Engineer: The target is DNA-directed RNA polymerase subunit beta from Nocardia.

Target sequence: MTAPTPPVPLGDTPPTRCAFYRRVCDLPARIDPPELGRIIVRADHIAALVMPSALGRAVHADLQHCHRLDAVPATGPVLAHPRSGRWTFLIRPDLPDDTALFTEMFRLDITITRPGATLALPSPTDRGEHFRRWIHLPHNPFRPSGLTVLDSLRACTARTGWLRTPITGPRP

Starting antibody Fv: VH: QVQLVQSGAEVKKPGASVKVSCKAFGYTSNRYNMHWVRQAPGQGLEWVGWILFIIGTTNYAQKFQGRVTMTRDTSISTAYMELSRLRSDDTAVYYCARLLINRKEAKIHIYWGQGTMVTVSS VL: DIQMTQSPSSVSASVGDRVTIACRASQSVGGYVNWYQQRPGKAPQLLIYAANILQSGVPSRFSGSGSGTDFTLTINSLQPEDFATYYCQQTSSTTRTFGGGTKLEIK

The predicted pose of the binder on its target:
Amino acid sequence: MTAPTPPVPLGDTPPTRCAFYRRVCDLPARIDPPELGRIIVRADHIAALVMPSALGRAVHADLQHCHRLDAVPATGPVLAHPRSGRWTFLIRPDLPDDTALFTEMFRLDITITRPGATLALPSPTDRGEHFRRWIHLPHNPFRPSGLTVLDSLRACTARTGWLRTPITGPRP
Amino acid sequence: QVQLVQSGAEVKKPGASVKVSCKAFGYTSNRYNMHWVRQAPGQGLEWVGWILFIIGTTNYAQKFQGRVTMTRDTSISTAYMELSRLRSDDTAVYYCARLLINRKEAKIHIYWGQGTMVTVSS
Amino acid sequence: DIQMTQSPSSVSASVGDRVTIACRASQSVGGYVNWYQQRPGKAPQLLIYAANILQSGVPSRFSGSGSGTDFTLTINSLQPEDFATYYCQQTSSTTRTFGGGTKLEIK
Repeated sequence: MTAPTPPVPLGDTPPTRCAFYRRVCDLPARIDPPELGRIIVRADHIAALVMPSALGRAVHADLQHCHRLDAVPATGPVLAHPRSGRWTFLIRPDLPDDTALFTEMFRLDITITRPGATLALPSPTDRGEHFRRWIHLPHNPFRPSGLTVLDSLRACTARTGWLRTPITGPRP
Repeated sequence: QVQLVQSGAEVKKPGASVKVSCKAFGYTSNRYNMHWVRQAPGQGLEWVGWILFIIGTTNYAQKFQGRVTMTRDTSISTAYMELSRLRSDDTAVYYCARLLINRKEAKIHIYWGQGTMVTVSS
Repeated sequence: DIQMTQSPSSVSASVGDRVTIACRASQSVGGYVNWYQQRPGKAPQLLIYAANILQSGVPSRFSGSGSGTDFTLTINSLQPEDFATYYCQQTSSTTRTFGGGTKLEIK
């Protein structure tokens, strides 16, 4: 008999984290480059909205509020890039290819990921407060529609500008 | 306009299982949670659980853990609730329901099935 | 699961009366309590969501208040159509729970 494959690494390592993303979260993650343990995914069957952290906090809170009202099925995965001050919302790739939409997003300092773009996911090799981390960790394959996140961010910016108070709604 | 149509009444013996269906008609999407709620004759409402329709993830009330299974078939827009090891106190009307908010109208839309009576008797 | 304790279990009242129904959660639910009205033989209808927001089409004689663990539904100037059973429900947790119900009967 040939030698068996190496045992699966124990604990939280780049290979075990990558396997979690693939098997549990349905994210086609891979390690690239292997020597750095960096975990990436291509935006082919997923997409993202990338926004300033202040707006990201408001949108995340709004989606949690909507979920508690049964208006959305779940809030979805959200990660932070502290060095750039940006939050990334993973979404289904269902936003329309619409010039007016891209103009609106640009004005708000929001990036819609392009097909084939590379997204970095949190890895166990990411250490310290300046590295990417999950704001809302994925535990299943769910990703909201881009339209759902778009509706939320429009609600968050429509009041008196996005630098003002958080979204209004029933307070806890 | 969404309409939820449930399967017909069932009579079961203790120890059996029942599977109730809930089919959505009209303008629907697969991006919702389908809730199941029951009400025994003369009693209050009990939340049984929900299923996230598009991926099939479920959450059940503690009381029903290990006895209830919720599933769906996205191709026919139908949710199912199966309750096993039936007892006489499972006799109830079982409802499916879905909720959504329309931000433009500032409304919550709630769609209830007509209810399915499940009777458990020896 | 969060337990919702509703009181009273029943109340007798007359047309024109003011009625208050209470609901207490076993832990904080923030403002995430719904109130439902159910008439015999019918599915429940939403009256109030998020503790204090009236559903569209609900008469202004209905109001809700509270946050955290203690919530109330108030009906001012009861009408004949208000005699029904009322339920609270918390939606803060992924596992929703209903209160036991309050039956409002004609005195």

Every structure and outcome here reflects a computed prediction of the interface, with nothing measured in a lab.

The first trial is H:Y32L, with H: and L: marking the antibody's heavy and light chains, each numbered sequentially. What happens?

Analyst: H:Y32 only grazes target P73, yet the replacement is predicted to be damaging. No reliable pose emerges. So faint a contact hardly explains this, though the ring may support the shape of CDR-H1.

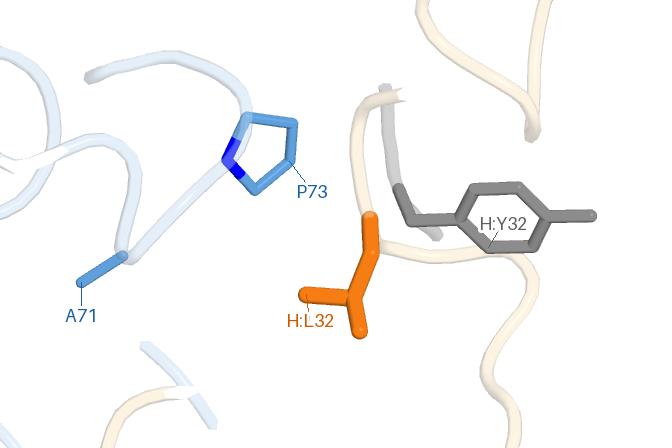
H:Y32L near target A71 and P73, with the old side chain gray, the new one orange and target residues blue. Throughout, dashed lines are the polar contacts of just the one model drawn; the text counts only contacts that most of the models share.

Engineer: What about H:R103S, in CDR-H3?

Analyst: The arginine forms a salt bridge with target D62. Serine is expected to hurt badly, and the complex cannot be placed with confidence. A short, neutral side chain presumably lacks the reach and charge to engage that acid.

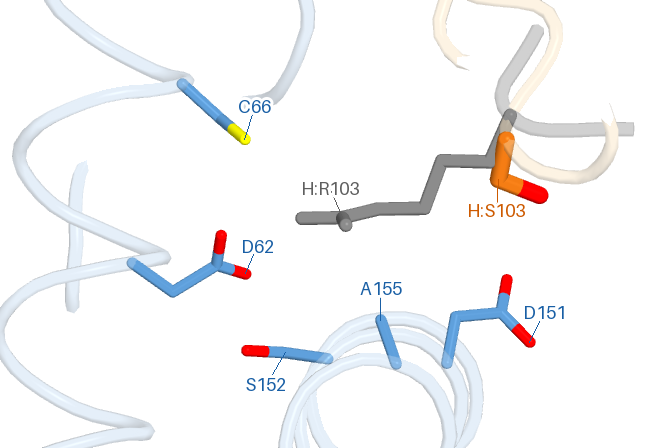
H:R103S with target D62, C66 and D151.

Engineer: And H:I101F + H:R103W?

Analyst: H:I101 rests against target A71, while H:R103 pairs with D62. This combination is predicted to be severely damaging, with no dependable pose. Losing the positive charge again could be enough, but the added bulk of two rings may also matter.

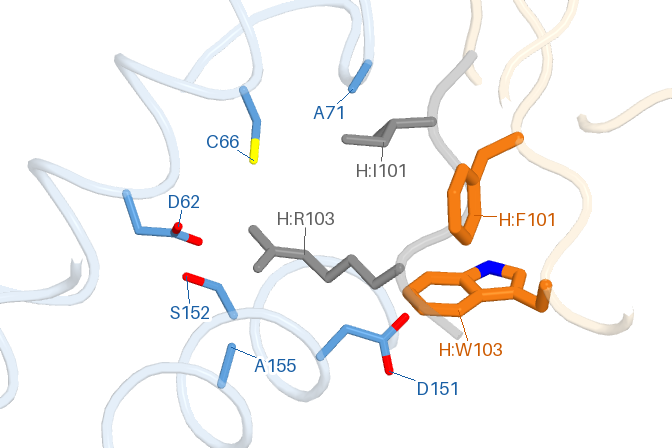
H:I101F + H:R103W laid onto the earlier pose, near target D62, A71 and D151.

Engineer: How does L:Y32R fare in CDR-L1?

Analyst: This tyrosine hydrogen-bonds to target H65 and lies against H65, R68 and L69. Arginine is expected to hurt greatly. Its contacts are uncertain, but it probably sacrifices a flat packing surface while bringing positive charge close to target R68.

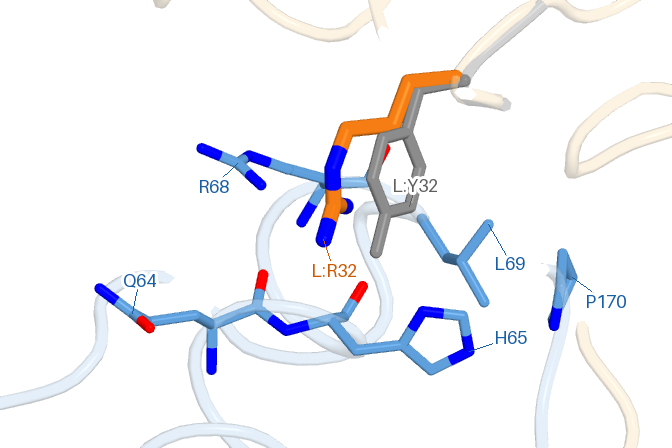
L:Y32R laid onto the earlier pose, beside target H65, R68 and L69.

Engineer: What does H:L52A + H:L99N do?

Analyst: H:L52 in CDR-H2 contacts target P73 and F142, and H:L99 in CDR-H3 contacts D70. The pair is predicted to be tolerated, with no clear change, so the starting design remains the incumbent.

In a shifted pose, H:N99 hydrogen-bonds to target D70 and the L69 backbone. Meanwhile, H:A52 only skims P73, and H:I55 loses target N140. New polar bonds may offset lost packing, though neither replacement is tested alone.

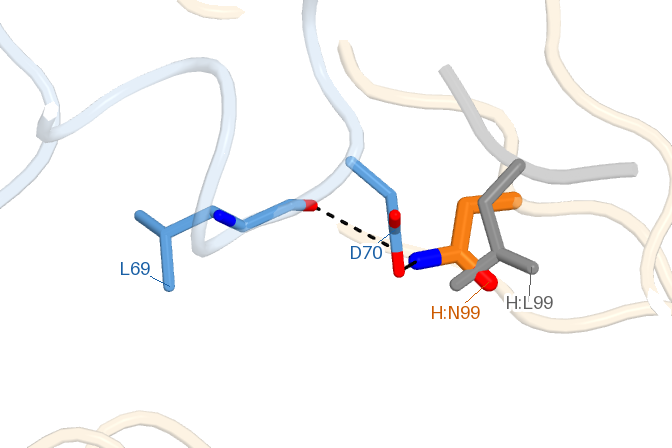
H:L99N with target L69 and D70.

Engineer: Next is L:Y32H + L:R96L.

Analyst: L:Y32 covers target H65, R68 and L69. L:R96, in CDR-L3, forms a salt bridge with target D70 and a hydrogen bond to the H67 backbone. Replacing both is predicted to be highly damaging, and no trustworthy pose results. Leucine can make neither of arginine's bonds and histidine offers a smaller ring, so either could be responsible.

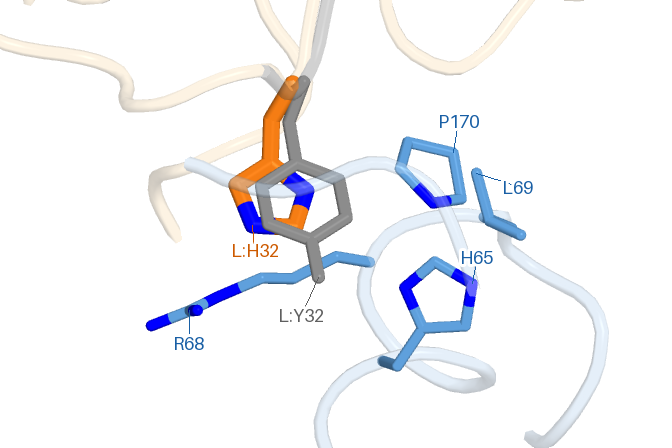
L:Y32H laid onto the earlier pose, near target H65, R68 and L69.

Engineer: How about H:L100S + H:I101L?

Analyst: In CDR-H3, H:L100 has no consistent target contact, and H:I101 touches A71. Together the replacements are predicted to be advantageous, and this variant becomes the incumbent.

H:S100 brushes target D70, H:L101 keeps the A71 contact, and H:R31 now leans on target R92. These modest differences leave the gain largely unexplained. The loop may sit more comfortably, but the credit belongs to the pair.

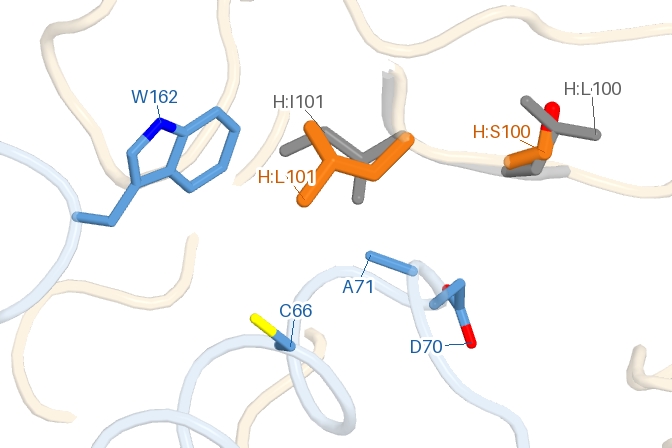
H:L100S + H:I101L with target D70, A71 and W162.

Engineer: On that background, what comes of L:Y32R + L:S92E?

Analyst: The tyrosine sits against target H65, R68 and L69, while L:S92 only just reaches R68. The pair is expected to hurt severely, leaving the pose unresolved. Glutamate could in principle attract R68, but it does not rescue the design. The likeliest problem is the missing tyrosine, since L:Y32R also fares badly alone.

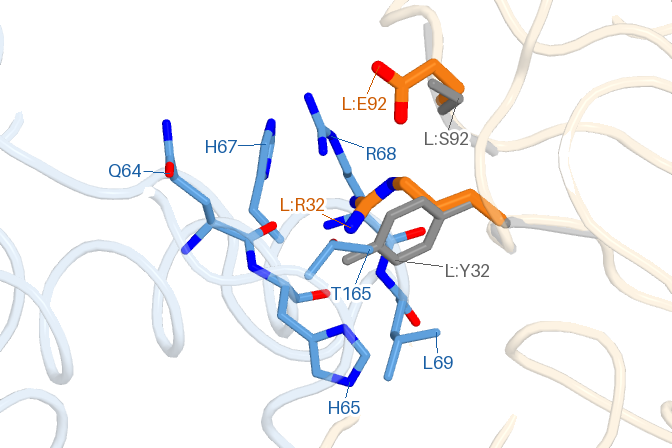
L:Y32R + L:S92E laid onto the earlier pose, near target H65, H67, R68 and L69.

Engineer: And H:Y32R + L:A50W?

Analyst: Both original contacts are faint: H:Y32 with target P73, and L:A50, in CDR-L2, with L69. This trial is predicted to be damaging.

The pose shifts, with L:W50 meeting target H65, L69 and W162 and bonding to the H65 backbone. H:R32 grazes D70, and H:N33 trades its bond to the P73 backbone for bonds to D70. The added contacts may not repay the disturbance to CDR-H1, although the two effects cannot be separated.

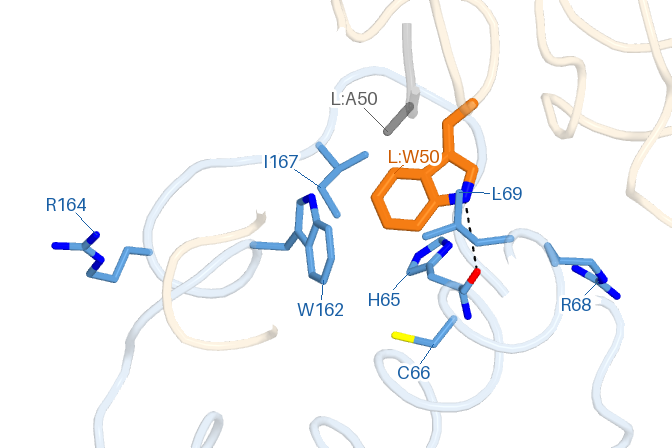
L:A50W with target H65, L69 and W162.

Engineer: What happens with H:I110W?

Analyst: This CDR-H3 isoleucine makes no lasting contact with the target. Tryptophan is expected to help, and it joins H:S100 and H:L101 in the incumbent.

The larger side chain reaches target D70, plausibly filling space that isoleucine leaves open. The pose adjusts and H:R103 gives up its salt bridge with target D62, so that particular pairing appears dispensable.

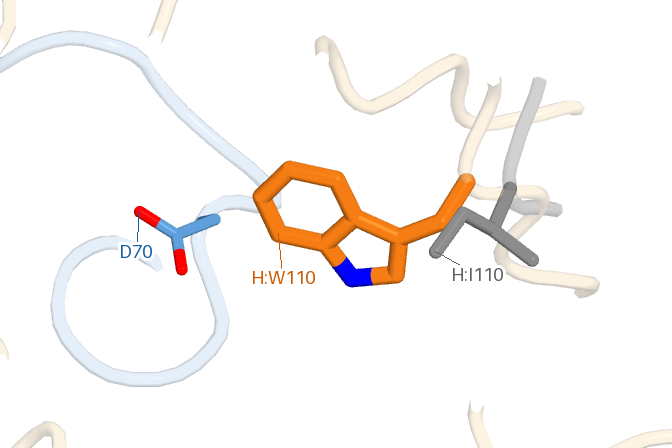
H:I110W beside target D70.

Engineer: What about H:N33I, in CDR-H1?

Analyst: The asparagine lies against target P73 and hydrogen-bonds to its backbone. Isoleucine is predicted to be very damaging.

It still touches P73, but its side chain cannot supply that bond. As the pose moves, H:W110 loses target D70, H:T57 loses N140, and H:R103 switches from D151, its partner in the incumbent, back to D62. The asparagine's bond probably helps align the wider interface.

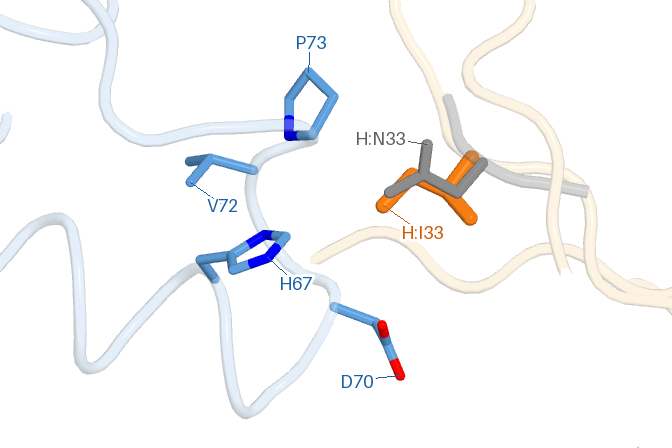
H:N33I with target D70, V72 and P73.

Engineer: How does H:I55D + L:V33L compare?

Analyst: H:I55 nestles against target N140 and F142, whereas L:V33 has no regular target contact. The combination is expected to hurt a great deal.

H:D55 forms a salt bridge with target R92, but in a different pose. Putting a charge in place of nonpolar packing may unseat CDR-H2, though an indirect effect of L:V33L remains possible.

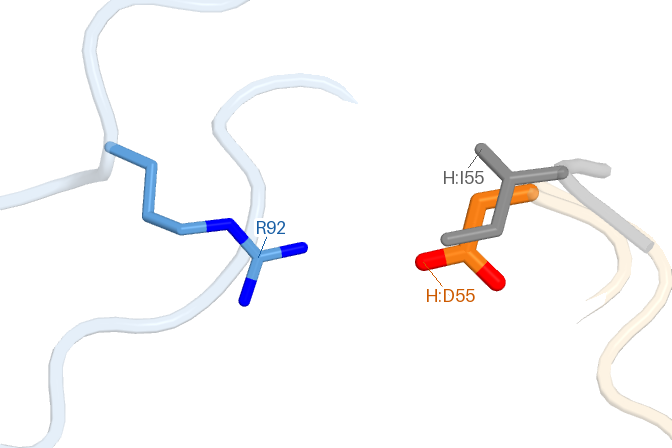
H:I55D near target R92, with the old binder laid onto the new pose.

Engineer: What does L:T91D do?

Analyst: This CDR-L3 threonine hydrogen-bonds to the backbone of target R68. Aspartate is predicted to be strongly damaging, and no convincing pose is found. It lacks threonine's hydroxyl donor and may also be repelled by nearby target D70.

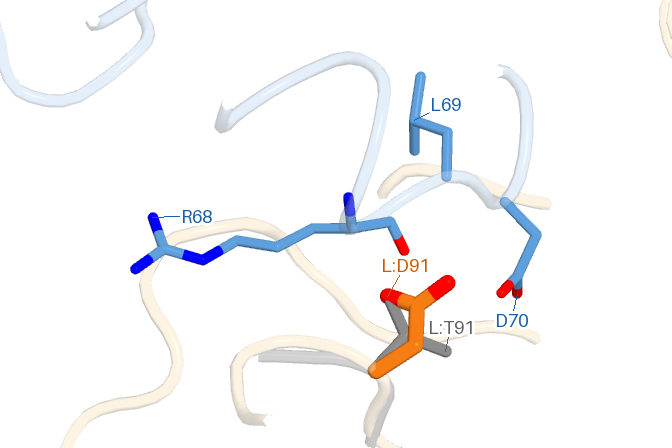
L:T91D laid onto the earlier pose, beside target R68, L69 and D70.

Engineer: And H:R31E + L:T91E?

Analyst: H:R31 presses against target R92 despite their like charges, and L:T91 holds the R68 backbone. Changing both is expected to hurt sharply. With no reliable geometry, the cause is uncertain, but the aspartate result casts suspicion on another acid in place of L:T91.

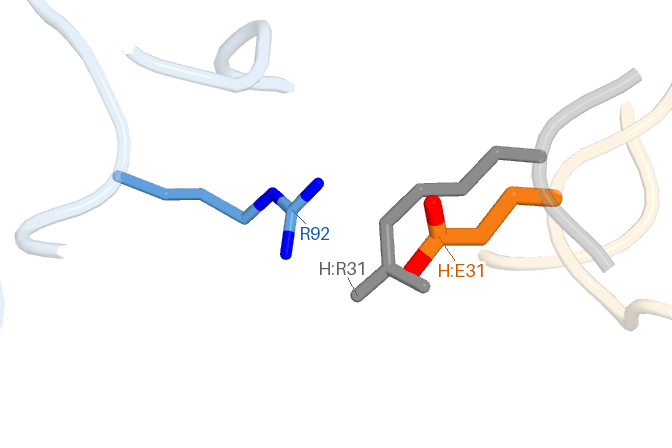
H:R31E laid onto the earlier pose, near target R92.

Engineer: What about H:R31E alone?

Analyst: It removes the same arginine beside target R92 while keeping L:T91. The replacement is predicted to be advantageous and is carried into the incumbent.

In a shifted pose, H:E31 forms a salt bridge with target R92, bonds to the S145 backbone, and contacts P73, F142, P144 and S145. H:L99 also gains target A71, while H:L101 and H:R103 gain W162. Turning repulsion into attraction is the likely benefit, which points to L:T91E as the liability in the previous trial.

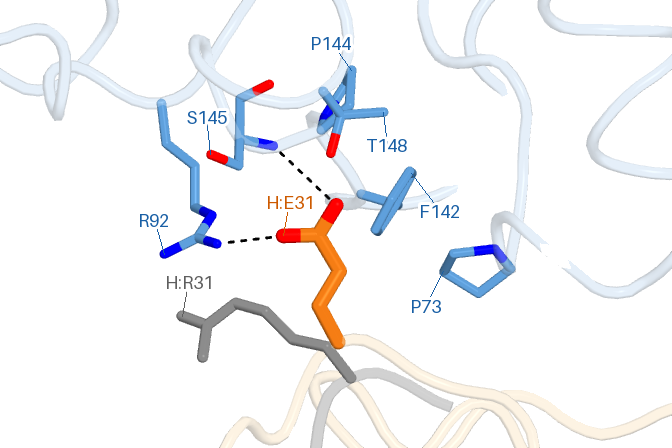
H:R31E with target P73, R92, F142, P144 and S145.

Engineer: How does H:Y32F fare?

Analyst: The tyrosine still makes only glancing contact with target P73. Phenylalanine is predicted to be tolerated, with no clear gain, so the incumbent stays. It grazes P73 in the same way. Since the leucine and arginine variants both fare worse, the ring seems to matter more than the hydroxyl, though arginine comes with a second replacement.

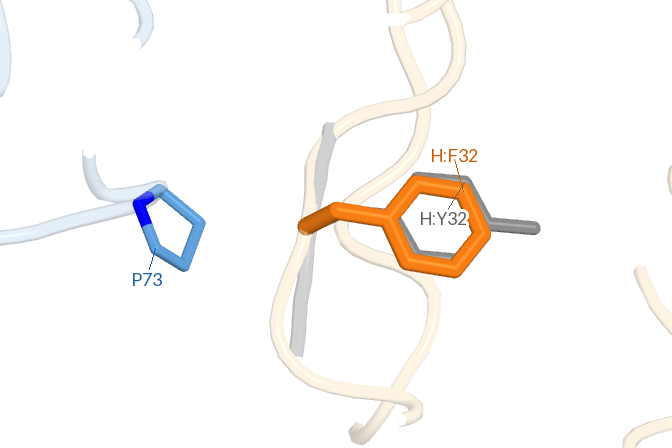
H:Y32F beside target P73.

Engineer: Which design ranks best overall?

Analyst: The one carrying H:R31E + H:L100S + H:I101L + H:I110W. It is predicted to be far better than the start, and its interface is modelled with confidence.

Its sequence is: VH: QVQLVQSGAEVKKPGASVKVSCKAFGYTSNEYNMHWVRQAPGQGLEWVGWILFIIGTTNYAQKFQGRVTMTRDTSISTAYMELSRLRSDDTAVYYCARLSLNRKEAKIHWYWGQGTMVTVSS VL: DIQMTQSPSSVSASVGDRVTIACRASQSVGGYVNWYQQRPGKAPQLLIYAANILQSGVPSRFSGSGSGTDFTLTINSLQPEDFATYYCQQTSSTTRTFGGGTKLEIK

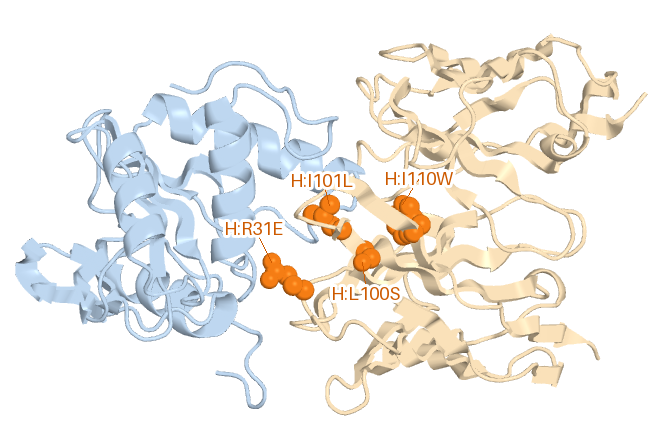
The whole final complex, with the target pale blue, the binder pale orange and side chains that differ from the start as orange spheres.

Engineer: What does this target want from a binder?

Analyst: The predictions favor a mix of polar bonds and packing along target H65 to P73. Target D70 takes a salt bridge from L:R96 and a hydrogen bond from H:H35, with H:L99 and the large ring of H:W110 against it. Small, neutral hydrogen-bonding residues at H:N33 and L:T91 hold the target backbone, while the aromatic L:Y32 covers H65, R68 and L69.

Around that core, they favor an acid at H:E31 facing target R92, and nonpolar H:L52, H:I54 and H:I55 against F142. In CDR-H3, they prefer a long, positive H:R103 reaching target D151, and the H:S100 and H:L101 pair, whose leucine meets W162 and L163.

They argue against acids in place of L:T91 and probably H:I55, a nonpolar substitute for H:N33, loss of the charge at H:R103, and loss of the ring at H:Y32 or the tyrosine at L:Y32. New contacts appear most useful when the existing backbone bonds survive.